The target was a HEAT repeat domain-containing protein from Candidatus Micrarchaeota.

Target sequence: MSSAIGLKKDKLTAELKDADKRIKLARKGDYIALLKFIDNNSVSPEDKYSSILELLKITNSRQVGFRGLEYLISCINSKYSEEERMDRMRTMLKEIISQQLNSPMVRKAALAELETIG

Starting nanobody, numbered sequentially along the chain: QVQLVESGGSLVQPGGSLRLSCAASGRTLSILAVGWFRQAPGKEREFVAAIAWLSGSTNYADSAKGRFTLSRDNTKNTVYLQMNSLKPDDTAVYYCAAGRNIFNVRDEEQYDYWGQGTQVTVSS

Structure prediction before any mutation:
């Protein structure tokens, strides 16, 4: 019992440490690290969403930016009804567009998606 | 609304090559993933390959790795599946599919729009 519980807790702790390492590398433009962060099943969907949203506010990487934007849009499309989806999409895209530090390419892509929504 | 039209399927000898095309029309926020699936006679439809629309990231089934290459033409709203070193086991109807997210791209349930399919036959 306690040995099996301890091993499970140790594995979860290691996976969360790896996820933290990956998102820090993704902030520096490491595209593969972003992919590994997204694949980490020990991070909740909600934590992934918020981490990637914060990443997109600061990233200067085109690859990281486009992949992160795909992830956020995919989350909204998979979770919400068509009616709720539009408002949540607009809010997310506007938050990204308003950031001065992110890549112009990420802002342009977010603006294009926002204009598609109307 | 998205419409998908596949083309390029034909009869080819083993070892040969084919390029399949999937032309999308009406694309909006509805497309984030494009996948290729195939169904051989008497078998269930299976995943072949997928590409993420914005990033260009690709995912290949083990049977496709090293032989098939997915690409996208940004100016034509078209995805291509280049198939090389074709084997009789590749004989199938190939379907193009488009989905609204990039999750679980190997699962056909994630795709909202489907083409009618194009027949590929690899035979001596």
């Amino acid at each position: 019992m306690s040995s099996a519980i301890g091993l499970k807790k140790d594995k979860l702790t290691a996976e969360l440490k790896d996820a933290d390492k990956r998102i820090k590398l993704a902030r520096k433009g490491d595209y593969i690290a972003l992919l590994k962060f997204i694949d980490n099943n020990s991070v909740s969907p909600e934590d992934k969403y918020s981490s990637i949203l914060e990443l997109l506010k600061i990233t200067n990487s085109r690859q990281v930016g486009f992949r992160g934007l795909e992830y956020l849009i995919s989350c909204i499309n998979s979770k919400y009804s068509e009616e709720e989806r539009m408002d949540r999409m607009r809010t997310m895209l506007k938050e990204i567009i308003s950031q001065q530090l992110n890549s112009p390419m990420v802002r342009k892509a977010a603006l294009a998606e926002l204009e598609t929504i109307g | 609304q998205v419409q998908l039209v596949e083309s390029g399927g034909s009869l080819v000898q083993p070892g040969g090559s084919l390029r399949l095309s999937c032309a999308a029309s009406g694309r909006t926020l509805s497309i984030l993933a494009v996948g290729w699936f195939r169904q051989a006679p008497g078998k269930e439809r299976e995943f072949v390959a997928a590409i993420a629309w914005l990033s260009g990231s690709t995912n290949y089934a083990d049977s496709a790795k090293g032989r098939f290459t997915l690409s996208r033409d940004n100016t034509k709203n078209t995805v291509y599946l280049q198939m090389n070193s074709l084997k009789p086991d590749d004989t199938a109807v190939y379907y193009c599919a488009a989905g609204r997210n990039i999750f679980n791209v190997r699962d056909e349930e994630q795709y909202d729009y489907w083409g009618q399919g194009t027949q590929v036959t690899v035979s001596s």

Every structure here was predicted, and every binding outcome was computed from those structures rather than measured.

## Candidate 1

Changing the binder by Thr28→Pro in CDR1 and Asn101→Trp and Ile102→Val in CDR3 greatly reduced predicted binding. Thr28 had made no stable contact, whereas Asn101 had rested on target Ser74 and Ile102 on target Arg67 and Glu70. No reliable pose emerged, so the cause stayed unclear, and the starting design remained the incumbent.

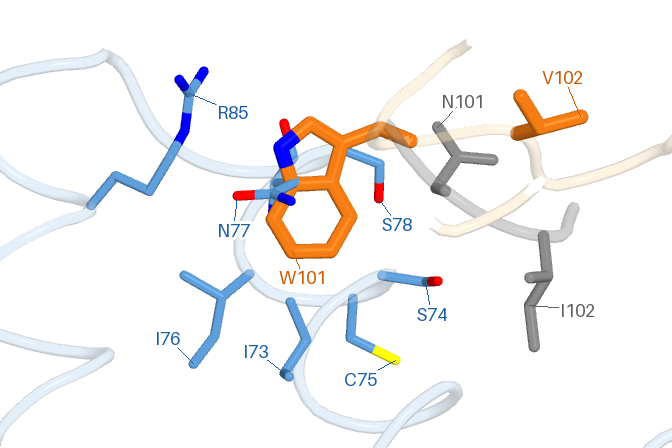
Asn101→Trp and Ile102→Val overlaid on the incumbent's pose near target Ser74 and Asn77, with old side chains gray, new ones orange and target residues blue. Each close-up shows one of several predicted models, with close polar atoms joined by dashes; the text goes by what most predictions agree on, which may be fewer bonds.

## Candidate 2

Together, Thr28→Leu, Leu54→Phe and Ile102→Asn were computed to be unfavorable. Leu54, in CDR2, and Ile102 had both lain against target Glu70. Enlarging one and making the other polar may have disturbed that fit, but the candidate's placement was too uncertain to tell.

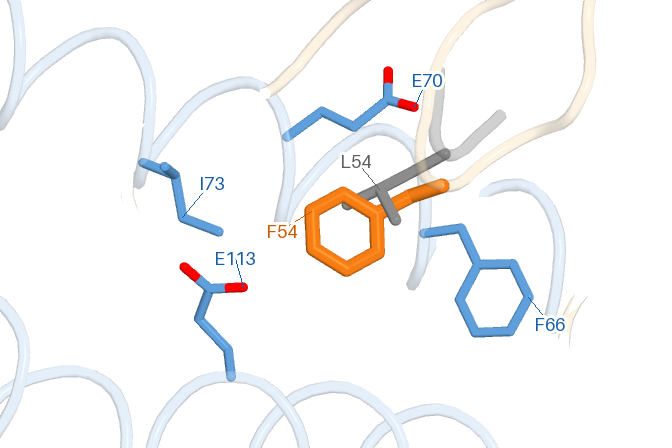
Leu54→Phe near target Phe66, Glu70 and Ile73.

## Candidate 3

Phe103→Val alone reduced predicted binding. This CDR3 ring had covered target Tyr71, Ser74, Cys75 and Ser78. Valine probably could not span that stretch of helix in this design, although there was no dependable pose to show it.

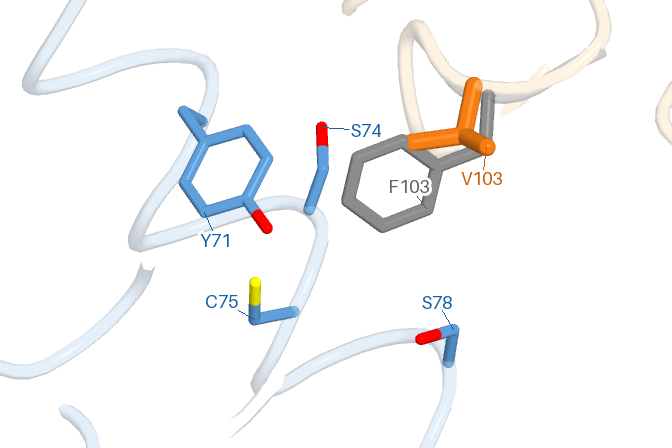
Phe103→Val overlaid on the incumbent's pose beside target Tyr71, Ser74, Cys75 and Ser78.

## Candidate 4

With Asn101→Ser and Ile102→Val, predicted binding was essentially unchanged, and the incumbent stayed. Ser101 still touched target Ser74. Val102 kept the backbone hydrogen bond to that serine and the contact with target Glu70, but lost target Arg67. Binder Leu54 also lost its backbone bond to Glu70. Smaller side chains of similar chemistry thus seemed tolerable here.

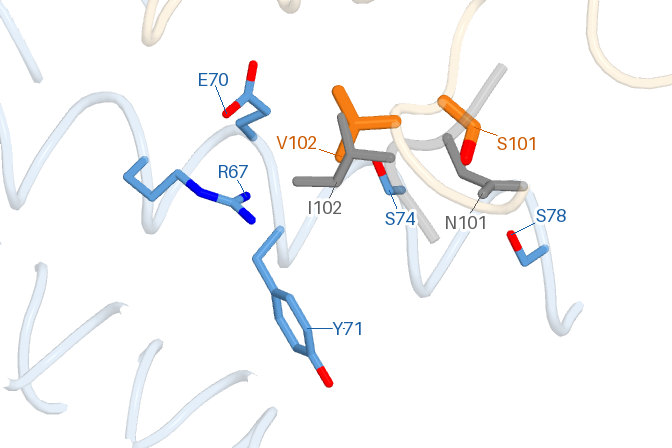
Asn101→Ser and Ile102→Val near target Arg67, Glu70 and Ser74.

## Candidate 5

Ser57→Tyr in CDR2 improved predicted binding. Serine had only grazed target Tyr31, while tyrosine lay against target Leu35 and Arg67. An aromatic ring suits both a leucine and the long stem of an arginine, which plausibly explained the gain.

Binder Leu54 and Ser55 also reached target Leu69 and Phe66, respectively, and binder Arg27 hydrogen-bonded to the backbone of target Thr116, although Ile102 left target Arg67. This candidate became the incumbent.

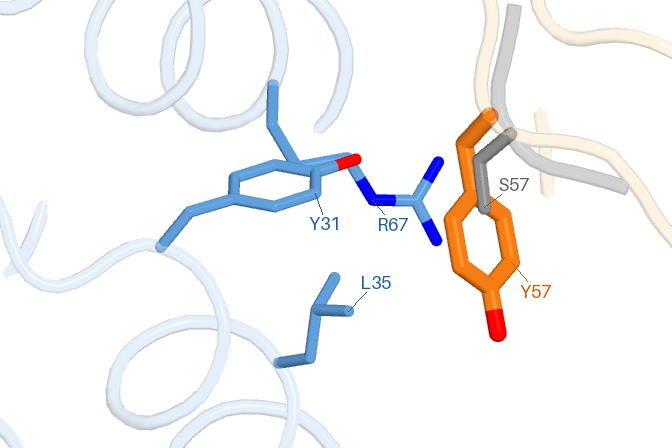
Ser57→Tyr beside target Tyr31, Leu35 and Arg67.

## Candidate 6

Leu54→Lys was computed to be unfavorable. Lysine kept the contacts with target Glu70 and formed a salt bridge with target Glu113, but gave up target Leu69. Binder Arg27 also lost its hydrogen bond. Charged groups pay a price for leaving water, and the new pair apparently did not repay these losses.

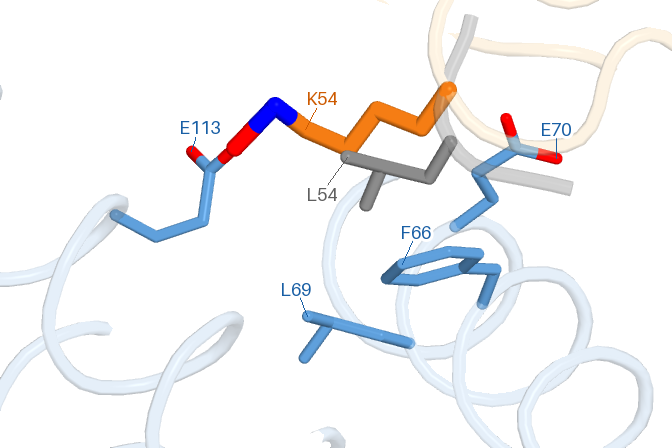
Leu54→Lys near target Leu69, Glu70 and Glu113.

## Candidate 7

Leu32→Arg in CDR1 reduced predicted binding. Leucine had touched target Ile73 and Ser74; arginine kept Ile73 and paired with target Glu113. Binder Trp53 gained a backbone bond to target Glu70, but Arg27 lost its bond and Ile102 lost contact with target Tyr71. Again, a salt bridge seemed insufficient to offset disruption elsewhere.

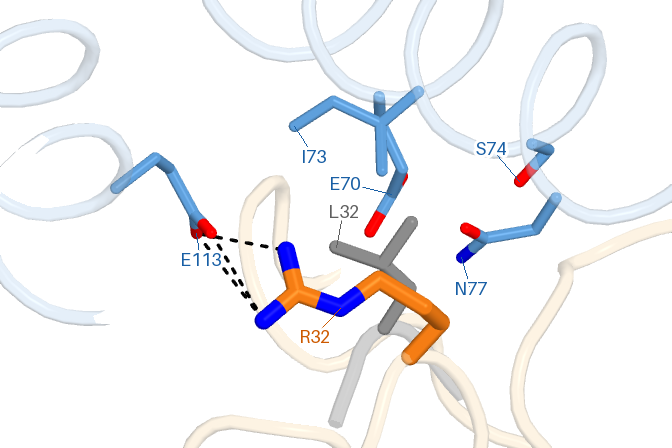
Leu32→Arg near target Ile73, Ser74 and Glu113.

## Candidate 8

The CDR1 pair Ser30→Arg and Leu32→Tyr was computed to be favorable. Ser30 had lacked a lasting contact, whereas the longer arginine reached target Thr116. Tyr32 left target Ser74 but stayed on Ile73 and added packing and a hydrogen bond with target Glu113, as suits a ring with a polar tip. Binder Ile102 again lost target Tyr71. Either change could have driven the gain, and both joined Tyr57 in the incumbent.

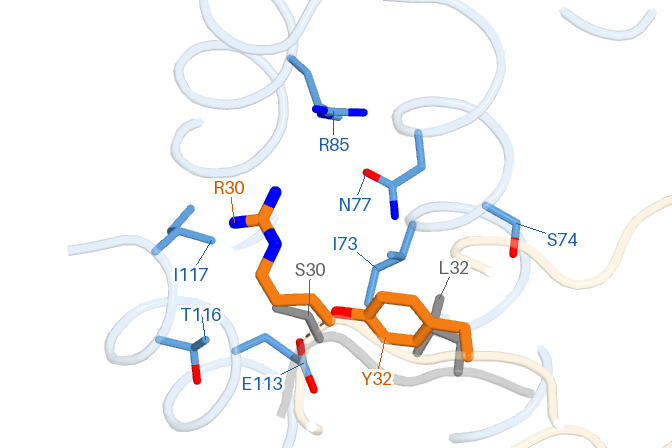
Ser30→Arg and Leu32→Tyr near target Ile73, Glu113 and Thr116.

## Candidate 9

After Trp53→Tyr, Tyr57→Met and Asn101→Trp, predicted binding was sharply reduced. Trp53 had only brushed target Glu70, while Tyr57 had covered target Leu35 and Arg67. Losing that ring or crowding target Ser74 with Trp101 could have hurt, but the candidate could not be placed reliably enough to distinguish these explanations.

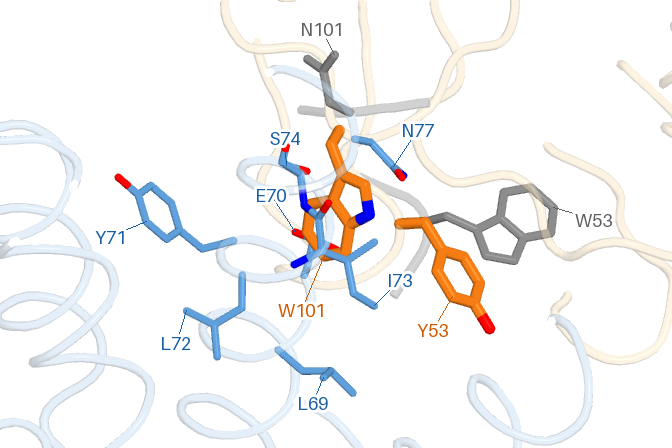
Asn101→Trp and Trp53→Tyr overlaid on the incumbent's pose near target Glu70 and Ser74.

## Candidate 10

On its own, Ile102→Met reduced predicted binding. Methionine preserved the packing against target Glu70 and the backbone bond to target Ser74. The cost seemed to fall on CDR2: although binder Ala52 now touched Glu70, Leu54 and Ser55 lost their hydrogen bonds to it. A conservative change can keep its own contacts while unsettling another loop.

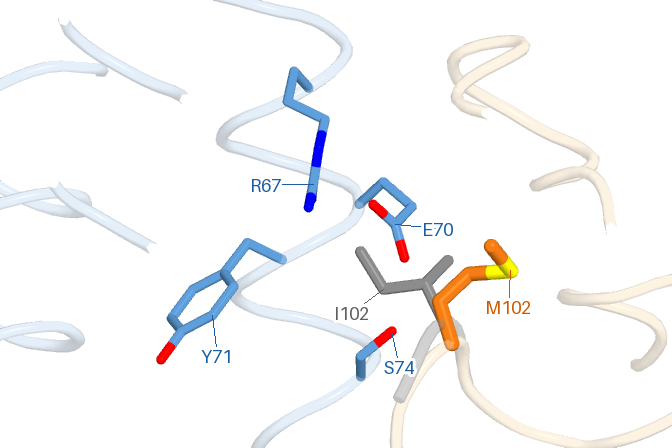
Ile102→Met near target Arg67, Glu70, Tyr71 and Ser74.

## Candidate 11

Leu54→Pro with Ile102→Leu was computed to be strongly unfavorable. Both original residues had contacted target Glu70, and no trustworthy pose remained. Proline lacks an amide hydrogen and may have broken the backbone bond from position 54 to that glutamate, though its effect was not isolated.

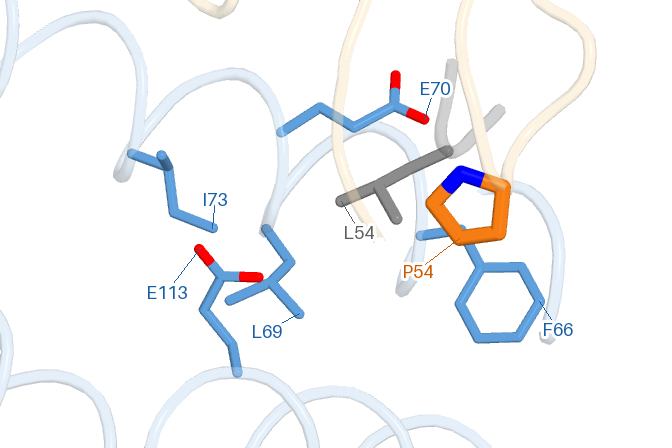
Leu54→Pro near target Phe66, Leu69 and Glu70.

## Candidate 12

Combining Ile31→Phe, Ile102→Met and Phe103→Val greatly improved predicted binding, and the pose shifted. Ile31 in CDR1 had had no consistent partner, but Phe31 settled among target Leu69, Glu70, Ile73, Ala109 and Glu113, whose nonpolar portions offered a plausible seat for a ring. Met102 lay against target Glu70 and Ile73, with backbone bonds to target Ser74 and now Arg67. Val103 retained only target Tyr71 and Ser74.

Binder Arg30 traded its packing on target Thr116 for contact with Ala112, a bond to that residue's backbone and a salt bridge with Glu113. Binder Tyr32 lost its contact with target Ile73 and its bond to Glu113.

Met102 and Val103 had each been unfavorable alone in earlier designs. That suggested a role for Phe31 or for the shifted pose, but Phe31 was never tried separately. All three changes entered the incumbent.

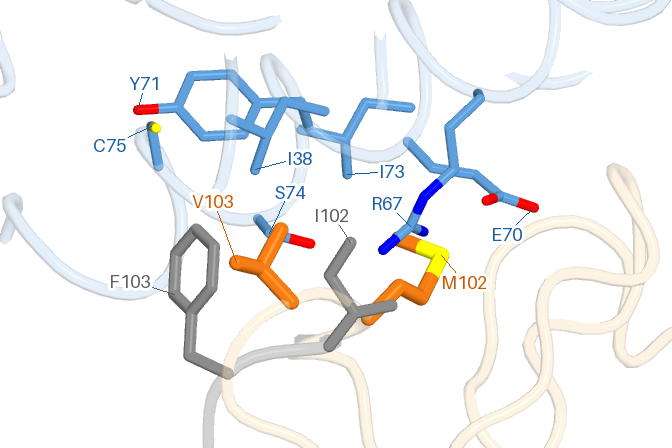
Ile102→Met and Phe103→Val near target Arg67, Glu70, Tyr71, Ile73 and Ser74.

## Candidate 13

Phe31→Trp, Tyr57→Ile and Met102→Lys reduced predicted binding by a wide margin. They enlarged the ring beside target Leu69, removed the ring on target Leu35 and introduced a charge where methionine had met target Ile73. Any of these might have hurt, and no credible pose was available to separate them.

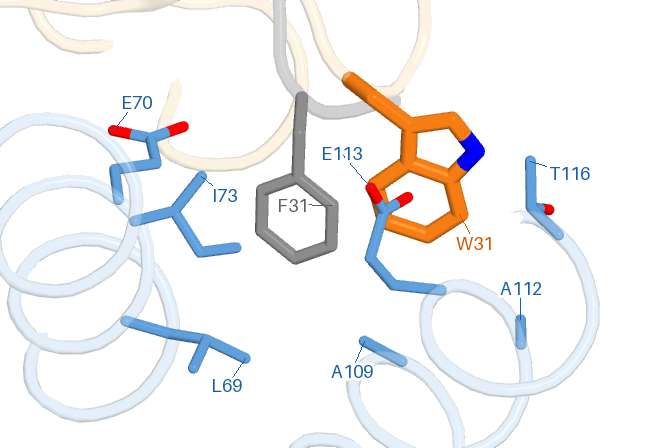
Phe31→Trp overlaid on the incumbent's pose near target Leu69, Ile73, Ala109 and Glu113.

## Candidate 14

Pairing Phe31→Arg with Leu54→Tyr was computed to be highly unfavorable. Arg31 formed a salt bridge with target Glu113 but abandoned the ring's other partners. Tyr54 left target Phe66 for much of the vacated patch, hydrogen-bonding to target Glu113 and the Ala109 backbone.

Meanwhile, binder Arg30 lost target Ala112, and binder Arg100 lost its Glu113 salt bridge and sat near the like charge of target Arg85. The added arginine may have competed for an already occupied glutamate.

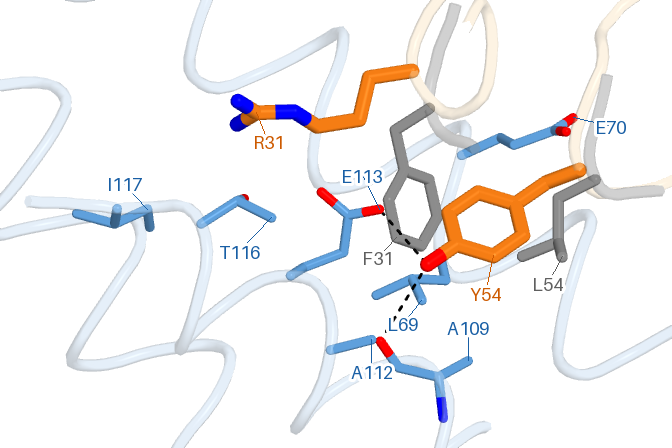
Phe31→Arg and Leu54→Tyr near target Leu69, Glu70, Ala109 and Glu113.

## Candidate 15

Leu54→Met and Tyr57→Thr left predicted binding about level, so neither was kept. Methionine reproduced leucine's contact with target Phe66 and its backbone bond to Glu70. Threonine lost target Leu35 but held Arg67 and hydrogen-bonded to target Tyr31, perhaps an even exchange.

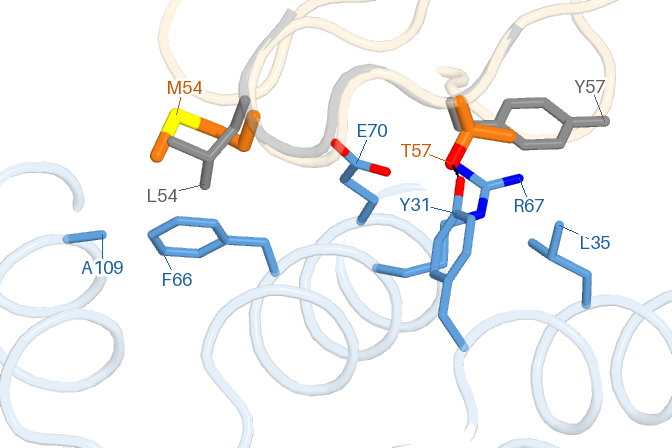
Leu54→Met and Tyr57→Thr near target Tyr31, Leu35, Phe66 and Arg67.

## Candidate 16

With Arg30→Ile, Ala52→Asn and Arg100→Tyr, predicted binding was greatly reduced. Both arginines had formed salt bridges with target Glu113, while Ala52 had only skimmed target Arg67 and Glu70. Removing both charges was a plausible cause, but without a settled pose, crowding by Asn52 could not be excluded.

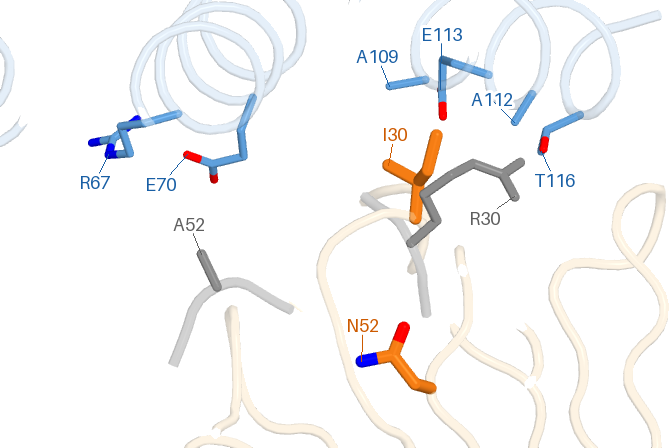
Arg30→Ile and Ala52→Asn near target Glu70, Ala112, Glu113 and Thr116.

## What the predictions favored

Candidate 12 was the best design overall, with predicted binding far above that of the start. It carried Ser30→Arg, Ile31→Phe, Leu32→Tyr, Ser57→Tyr, Ile102→Met and Phe103→Val, and its interface was modelled with confidence.

Final sequence: QVQLVESGGSLVQPGGSLRLSCAASGRTLRFYAVGWFRQAPGKEREFVAAIAWLSGYTNYADSAKGRFTLSRDNTKNTVYLQMNSLKPDDTAVYYCAAGRNMVNVRDEEQYDYWGQGTQVTVSS

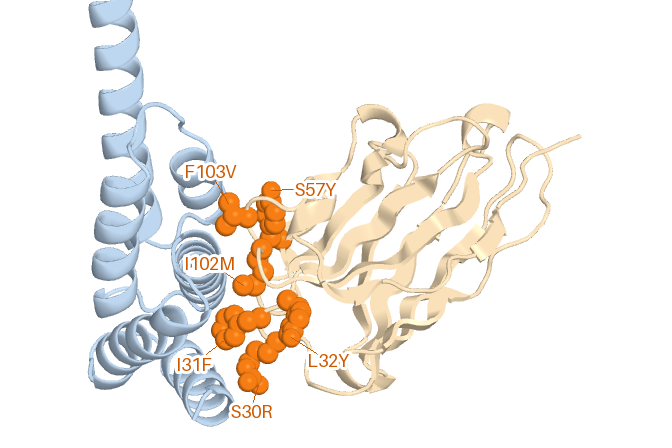
The final complex, with the target pale blue, the binder pale orange and side chains that differ from the start as orange spheres.

The predictions favored a binder that engaged the target's helices with all three loops. In CDR1, this meant phenylalanine at 31 on the patch around target Leu69, Ile73 and Ala109, and arginine at 30 reaching target Ala112, Glu113 and Thr116.

In CDR2, they favored leucine or methionine at 54 and serine at 55, covering target Phe66 and preserving hydrogen bonds to Glu70. Tyrosine at 57 suited target Leu35 and Arg67, although threonine was tolerated alongside Met54.

In CDR3, they favored arginine at 100 for target Glu113, a small polar residue at 101 near target Ser74 and Ser78, and nonpolar residues at 102 and 103 along the same helix. Methionine and valine there were favorable only in combination with Phe31.

The predictions argued against disturbing the bonds to target Glu70, or trading nonpolar residues at binder positions 31, 32 or 54 for positive charges, even when a salt bridge formed. Trp101, Pro54 and removal of Arg30 and Arg100 also looked risky, though each was seen only alongside other changes.